# Reshaping a nanobody interface against a GTP pyrophosphokinase family protein

The target is a bacterial protein of the GTP pyrophosphokinase family. Its site spans helices and neighboring strands, mixing hydrophobic and charged side chains.

Target sequence: MENTMKNYEDVDSWKTIMFLYNSALKEVGTKLEILNDEFQHVHKYNPIEHIKTRIKTPESIVKKLRRYGYEISIENMVKYINDIAGVRLICSFTSDIYRLAEMIGNQSDLKVLSIKDYIKNPKESGYKSYHMLVSVPIFLSDSVVDTKVEIQIRTIAMDFWASLEHKIYYKFEGDAPDYISRDLRECAEMVSTLDEKMLSLNEAIQECLEKQEELNMSTKTKESNRQDQRVLQGLD

Starting nanobody: QVQLVESGGGLVQPGRSLRLSCAASGYTGLFILSAWYRQAPGKQRELVASILIFGSTNYADSVKGRFTISRDNGKNTVYLQMNSLKPEDTAVYYCNVDGGSYWGQGTQVTVSS

In silico complex, binder last:
């Protein structure tokens, strides 16, 4: 790794650029943790399940550049590799993905560079996720440097599929047999069906709670000391 | 959104020089990678020169020794000094940062006798 970087670029330049990506990741990670804290303490419903951060290793960067057919250089890394600093935002329901994406897009110090909606337009493999590429200002001692971060927003089920697909192909060399790819796409459709069903159930319960509240208000009587049997917290 | 404004193009005779400027306006920080591209009519956009935030540069073979990319961090501006211009350098020149998808209107450079 270090010898490869020495052969192509100044090692100090590479280390400094990776520092910038790490700093951007910290900034975005902290912003999302604050949003999670706000949902947890101020709102009735928290759409966020997990926030995971990751810096792409030099080996993975080189592999991705070669797969794309680019020469190994810091210029090409910065230009073509958008997921050097990556954040995975795991949420409960598919509708939460779009709510979180809008809220992130409204953050005044983040600039949305691109959006790829793989929920609406899944990858050929069956992969589903919502990708936001953002530019983050990193305030250093004497300068401000804008740095890219990729935010991937997924449901729990989408993350389940993506993580297991990765493990299935972990040590496989060459092209996978067609039946493996086909069966993984079938699993992706099962995941989509599950997410749709779970969202429908959540909406149905919310409608039931609204009707129950309307009924309780319309049946206001002195003997109405009935305990409220509804507890929304901890729906898991 | 970052607003990048290219300027400094024009019509010049072969062998002459031009200096292009790319100013980042509005709220912006510095960029890790700044680059000049050019596109001649009917051709694909091609990289001309790039500069990393720490000064490392790269040039297309067709412009090496004639063109110089530089930056002024205080003005948040990137320059392309184009010397010994040839008719083959005729194109619209664009600046781009970090491989982004935003492309301004560019600045026309025409080299003809």
């Amino acid at each position: 790794m270090e010898n490869t970087m020495k052969n192509y670029e100044d090692v100090d330049s590479w280390k400094t650029i990776m520092f910038l990506y790490n700093s951007a990741l910290k900034e975005v990670g902290t912003k999302l943790e604050i949003l999670n804290d706000e949902f947890q303490h101020v709102h009735k419903y928290n759409p966020i399940e997990h926030i995971k951060t990751r810096i792409k290793t030099p080996e993975s960067i080189v592999k991705k550049l070669r797969r794309y057919g680019y020469e190994i250089s810091i210029e090409n890394m910065v230009k073509y590799i958008n997921d050097i600093a990556g954040v995975r935002l795991i949420c409960s329901f598919t509708s939460d993905i779009y709510r979180l994406a809008e809220m992130i897009g409204n953050q005044s110090d983040l600039k949305v560079l691109s959006i790829k909606d793989y929920i609406k337009n899944p990858k050929e493999s069956g992969y589903k996720s919502y990708h936001m590429l953002v530019s983050v200002p990193i305030f250093l001692s004497d300068s401000v440097v804008d740095t890219k971060v990729e935010i991937q927003i997924r449901t729990i089920a989408m993350d389940f599929w993506a993580s297991l697909e990765h493990k299935i192909y972990y040590k496989f060399e060459g092209d996978a047999p067609d039946y493996i790819s086909r069966d993984l796409r079938e699993c992706a459709e099962m995941v989509s069906t599950l997410d749709e069903k779970m969202l429908s159930l959540n909406e149905a319960i919310q409608e039931c709670l609204e009707k129950q509240e309307e009924l309780n208000m319309s049946t206001k009587t002195k003997e109405s000391n009935r305990q409220d049997q509804r507890v929304l917290q901890g729906l898991d | 959104q970052v607003q990048l404004v290219e300027s400094g193009g024009g019509l010049v005779q072969p062998g002459r020089s031009l200096r292009l400027s790319c100013a980042a306006s509005g709220y912006t920080g510095l960029f890790i990678l700044s680059a000049w591209y050019r596109q001649a009519p009917g051709k694909q956009r091609e990289l001309v020169a790039s500069i990393l935030i720490f000064g490392s540069t790269n040039y297309a073979d067709s412009v090496k020794g004639r063109f110089t990319i530089s930056r002024d961090n205080g003005k948040n501006t990137v320059y392309l000094q184009m010397n010994s211009l040839k008719p083959e350098d005729t194109a619209v020149y664009y600046c781009n940062v970090d491989g982004g998808s935003y492309w301004g209107q560019g600045t026309q450079v025409t080299v003809s006798s």

All structures and binding effects described here are computed, not measured. Residues are numbered sequentially along each chain, without an antibody scheme.

Initially, binder Leu30 forms backbone hydrogen bonds with target Val144 and Asp146, while binder Ile32, Leu33, Leu52 and Phe54 rest against the helices. Each step mutates the reference, the best nanobody so far.

## Step 1: Position 30

Phenylalanine in place of Leu30 leaves predicted affinity about the same. Both CDR1 residues bond to target Val144 and Asp146 through backbone atoms, which may explain the tolerance here. The starting design remains the reference.

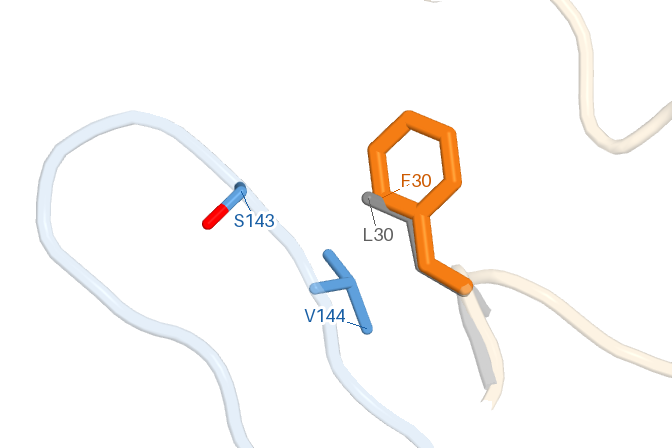
Phenylalanine (orange) in place of Leu30 (gray), with target Ser143 and Val144 (blue). Only one of the repeated predictions is pictured each time, with dashes for its possible hydrogen bonds; a bond that most other predictions lack is treated as absent in the text.

## Step 2: Position 52

With aspartate in place of Leu52, computed binding goes down sharply. The CDR2 leucine lies against target Ile74 and Glu75, whereas the variant cannot be placed reliably. Aspartate probably sacrifices hydrophobic contact and brings like charges together. Leucine stays.

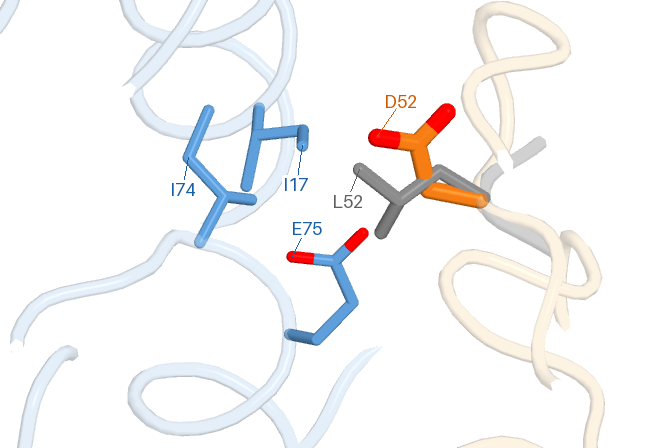
Aspartate in place of Leu52, overlaid on the earlier pose, with target Ile17, Ile74 and Glu75.

## Step 3: Position 31

Arginine in place of Phe31 increases predicted affinity. The CDR1 phenylalanine has no consistent partner, and arginine only grazes target Asp146. Nearby, binder Thr28 gains packing against target Pro137 and Val144 and a backbone hydrogen bond to Asp146, suggesting an indirect benefit through the loop. This variant becomes the reference.

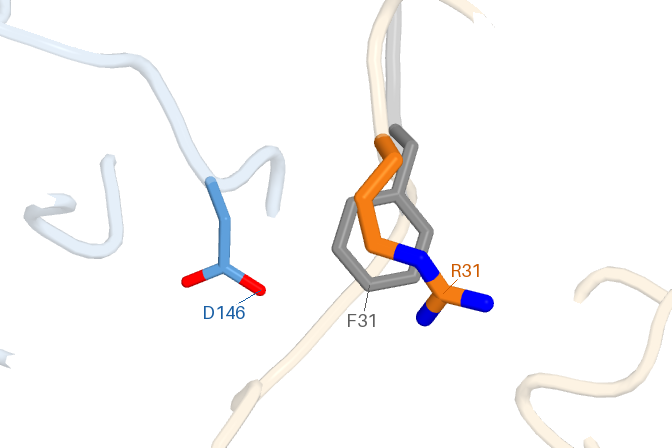
Arginine in place of Phe31, with target Asp146.

## Step 4: Positions 31, 52 and 99

A variant with serine in place of Arg31, arginine in place of Leu52 and phenylalanine in place of Gly99 greatly underperforms in silico. Ser31 has no stable contact, but Arg52 forms salt bridges with target Glu9 and Glu75, and Phe99 in CDR3 reaches target Leu113, Ser135, Asp146 and Lys148. Meanwhile, binder Leu33 loses target Lys79. The contacts do not readily explain the decline, and no single mutation can be blamed. None is kept.

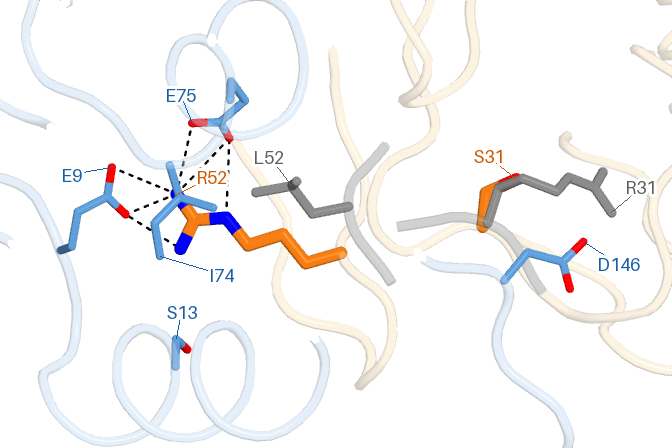
Arginine in place of Leu52 and serine in place of Arg31, with target Glu9, Ser13, Ile74, Glu75 and Asp146.

## Step 5: Position 53

Tryptophan in place of Ile53 decreases predicted affinity steeply. The CDR2 isoleucine sits against target Val145, and the variant has no dependable binding orientation. The indole ring may be too bulky for this space, and isoleucine is retained.

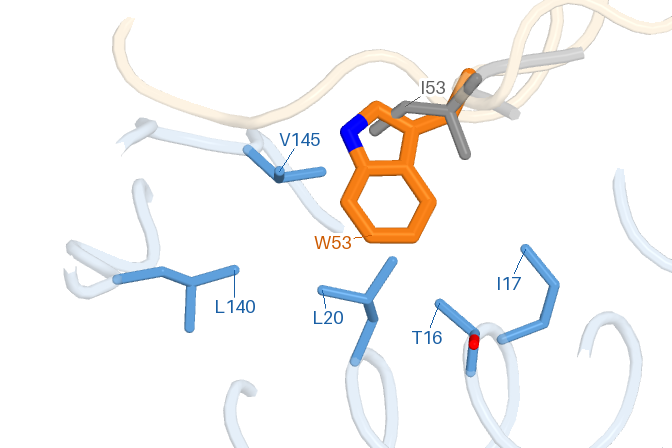
Tryptophan in place of Ile53, overlaid on the earlier pose, with target Thr16, Ile17, Leu20, Leu140 and Val145.

## Step 6: Position 29

With asparagine in place of Gly29, computed binding goes far down. Glycine in CDR1 makes a backbone hydrogen bond to target Asp146, whereas asparagine merely brushes target Glu75 in a shifted pose. Binder Thr28 also loses its packing against target Pro137 and Val144. In this sequence, the loop seems to accommodate asparagine poorly. The reference stands.

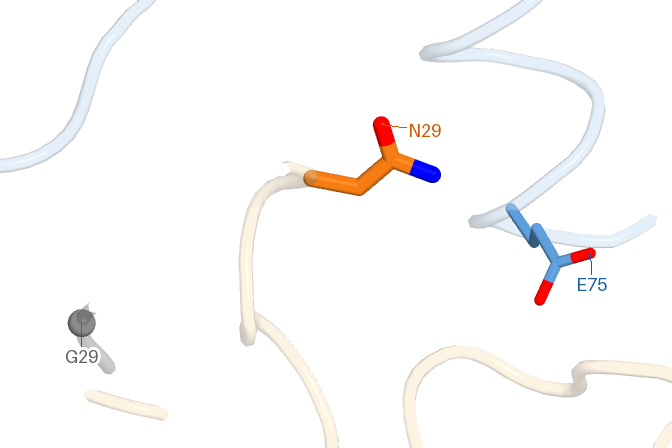
Asparagine in place of Gly29, with target Glu75 and the old binder overlaid on the new pose.

## Step 7: Positions 26, 29 and 50

Together, alanine in place of Gly26, valine in place of Gly29 and isoleucine in place of Ser50 greatly decrease predicted affinity. In the reference, Gly26 skims target Lys111, while Gly29 and Ser50 hydrogen-bond to target Asp146 and Glu75, respectively. The variant yields no trustworthy complex. Crowding in CDR1 or loss of the CDR2 serine's hydroxyl could contribute, but the effects cannot be separated. All are discarded.

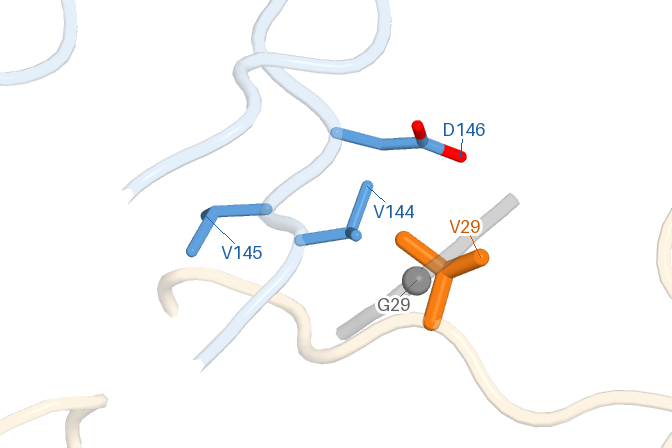
Valine in place of Gly29, with target Val144, Val145 and Asp146.

## Step 8: Position 29

Leucine in place of Gly29 underperforms by a wide margin in silico. Where glycine bonds to target Asp146, no reliable arrangement emerges for leucine. A bulky nonpolar side chain may fit poorly so close to the target strand. The mutation is dropped.

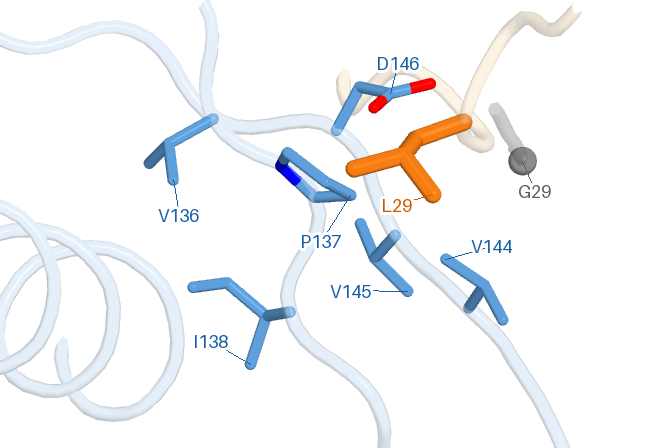
Leucine in place of Gly29, overlaid on the earlier pose, with target residues including Pro137, Val144 and Asp146.

## Step 9: Position 30

Glutamate in place of Leu30 sends computed binding sharply down. The backbone pairing with target Val144 and Asp146 gives way to an uncertain pose. Although glutamate has the same backbone atoms, its charge may be unwelcome beside Asp146 and its hydrophobic neighbors. Leucine remains.

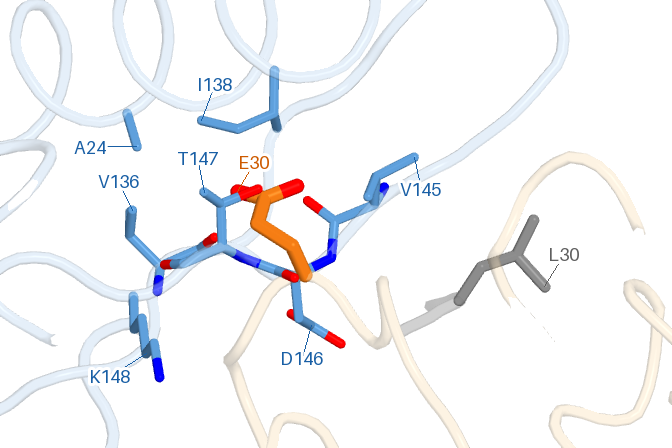
Glutamate in place of Leu30, overlaid on the earlier pose, with target residues including Val136, Ile138, Val145 and Asp146.

## Step 10: Position 30

Phenylalanine in place of Leu30, now beside binder Arg31, decreases predicted affinity. The backbone bonds persist and the ring adds contact with target Ser143, while binder Phe54 trades target Ser13 for Thr16 and Leu20. These changes offer no clear cause, but comparison with step 1 suggests that the neighboring residue matters. The reference is unchanged.

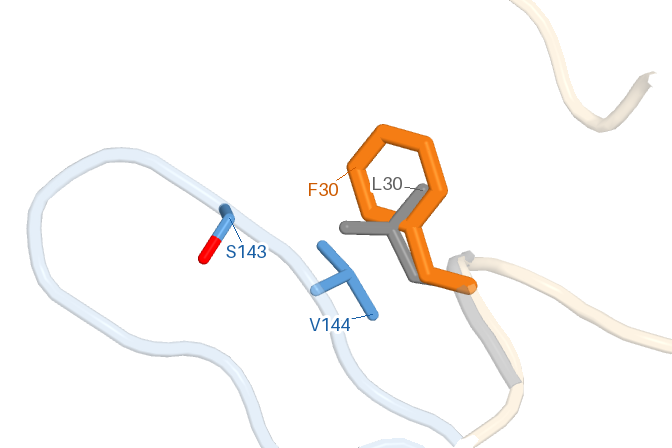
Phenylalanine in place of Leu30, with target Ser143 and Val144.

## Step 11: Position 54

With threonine in place of Phe54, computed binding goes up. The CDR2 phenylalanine leans on target Ser13, Ile17 and Ile74. Threonine instead hydrogen-bonds to Ser13 and fits against it and target Thr16, while binder Ile32 and Leu52 gain contact with Ile17. A small hydroxyl-bearing residue plausibly suits this polar spot and lets its neighbors approach the helix. The mutation joins the reference.

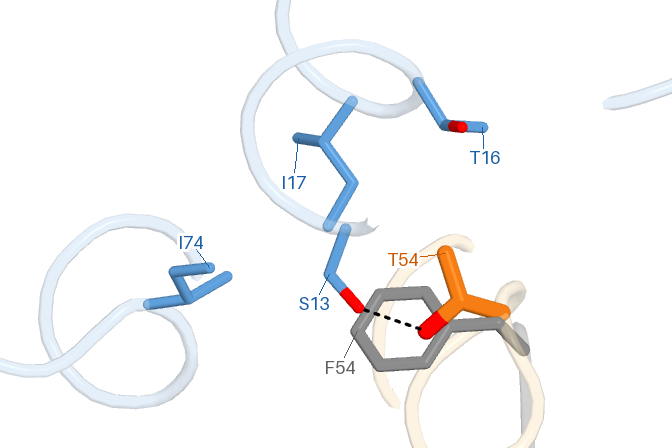
Threonine in place of Phe54, with target Ser13, Thr16, Ile17 and Ile74.

## Step 12: Positions 29, 31 and 56

A variant with asparagine in place of Gly29, phenylalanine in place of Arg31 and leucine in place of Ser56 outperforms the reference in silico. Asn29 nestles against target Val144 and Asp146, hydrogen-bonding to the latter, which Phe31, like arginine, only grazes. In CDR2, position 56 exchanges a faint contact with target Ser13 for packing against Asp10.

Binder Tyr27 gains hydrogen bonds to target Lys111 and Asp146, while binder Thr28 loses the contacts acquired in step 3. Given step 6, asparagine's effect apparently depends on the surrounding sequence. No mutation earns the credit alone, and all three are carried forward.

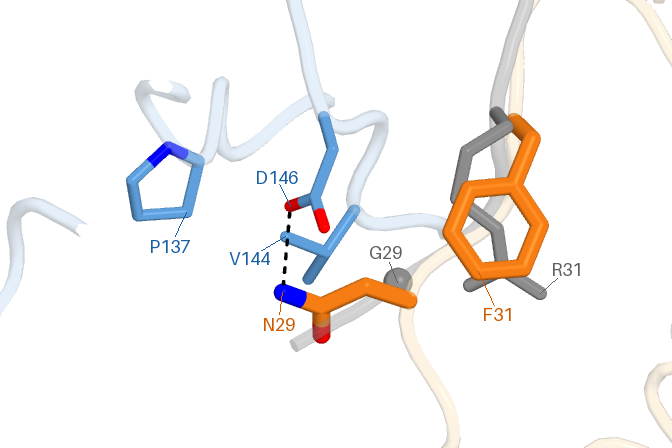
Asparagine in place of Gly29 and phenylalanine in place of Arg31, with target Pro137, Val144 and Asp146.

## Step 13: Positions 52, 54 and 56

With phenylalanine in place of Leu52, histidine in place of Thr54 and asparagine in place of Leu56, predicted affinity decreases greatly. Phe52 retains target Ile17, Ile74 and Glu75, and His54 keeps threonine's contacts while adding Ile17. Asn56 leaves target Asp10 to hydrogen-bond with Ser13. The contacts leave the loss unexplained, although two rings might crowd CDR2. The set is not adopted.

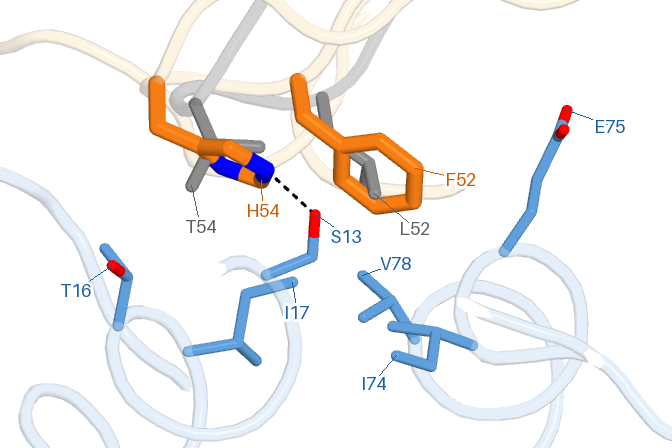
Phenylalanine in place of Leu52 and histidine in place of Thr54, with target residues including Ser13, Ile17, Ile74 and Glu75.

## Step 14: Position 102

Tryptophan in place of Tyr102 leaves computed binding essentially level. The CDR3 tyrosine lightly touches target Lys111 and Leu113, and tryptophan finds no lasting partner, suggesting a peripheral position. Binder Asp98 gains a backbone hydrogen bond to target Lys148 without evident benefit. Tyrosine stays.

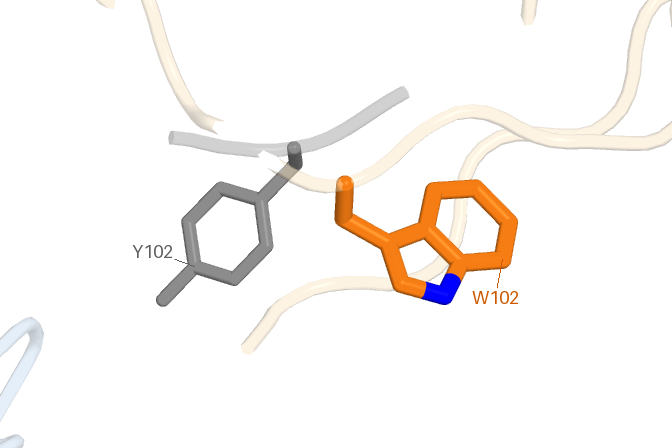
Tryptophan in place of Tyr102, with the old binder overlaid on the new pose and no target residue near enough to draw.

## Step 15: Position 33

Lysine in place of Leu33 underperforms heavily in silico. The CDR1 leucine rests on target Glu75, Val78 and Lys79. In a different pose, lysine forms salt bridges with target Glu9 and Asp10 and contacts Ile74. These charge pairs apparently cannot replace the original packing, and leucine is kept.

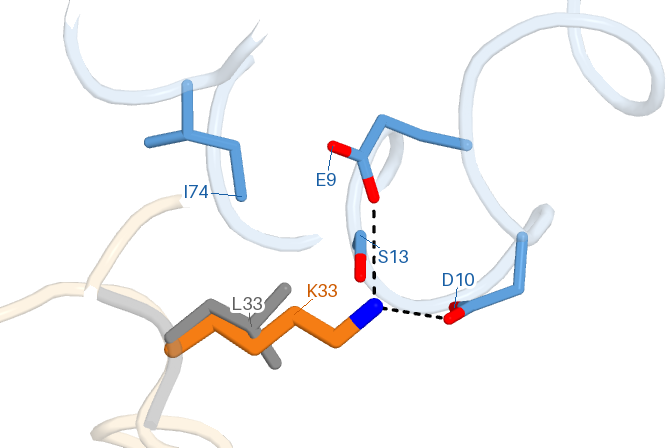
Lysine in place of Leu33, with target Glu9, Asp10, Ser13 and Ile74 and the old binder overlaid on the new pose.

## What the target asks of a binder

The best design comes from step 12 and far outperforms the start in silico, with a confidently modelled interface. It carries Asn29, Thr54 and Leu56, with the original Phe31 restored.

Final nanobody: QVQLVESGGGLVQPGRSLRLSCAASGYTNLFILSAWYRQAPGKQRELVASILITGLTNYADSVKGRFTISRDNGKNTVYLQMNSLKPEDTAVYYCNVDGGSYWGQGTQVTVSS

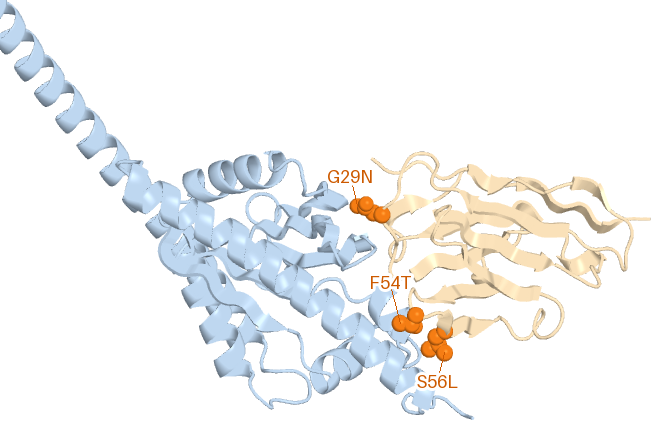
The final complex, with the target pale blue, the binder pale orange and side chains that differ from the start as orange spheres.

Along the strands, the predictions favor binder Leu30 pairing its backbone with target Val144 and Asp146, supported by hydrogen bonds from binder Tyr27 and, in the final combination, Asn29. Aliphatic Ile53 of the binder covers target Val145.

Against the helices, they favor medium-sized hydrophobic residues at binder positions 32, 33 and 52, covering target Ile17, Leu20, Ile74 and Val78. Small, polar Thr54 bonds to target Ser13, framework Tyr37 bonds to target Lys79, and Leu56 meets target Asp10.

They disfavor the charged residues tried at binder positions 30, 33 and 52, a large ring at 53 and a bulky hydrophobic side chain at 29. Extra contacts, even salt bridges, do not by themselves ensure higher predicted affinity.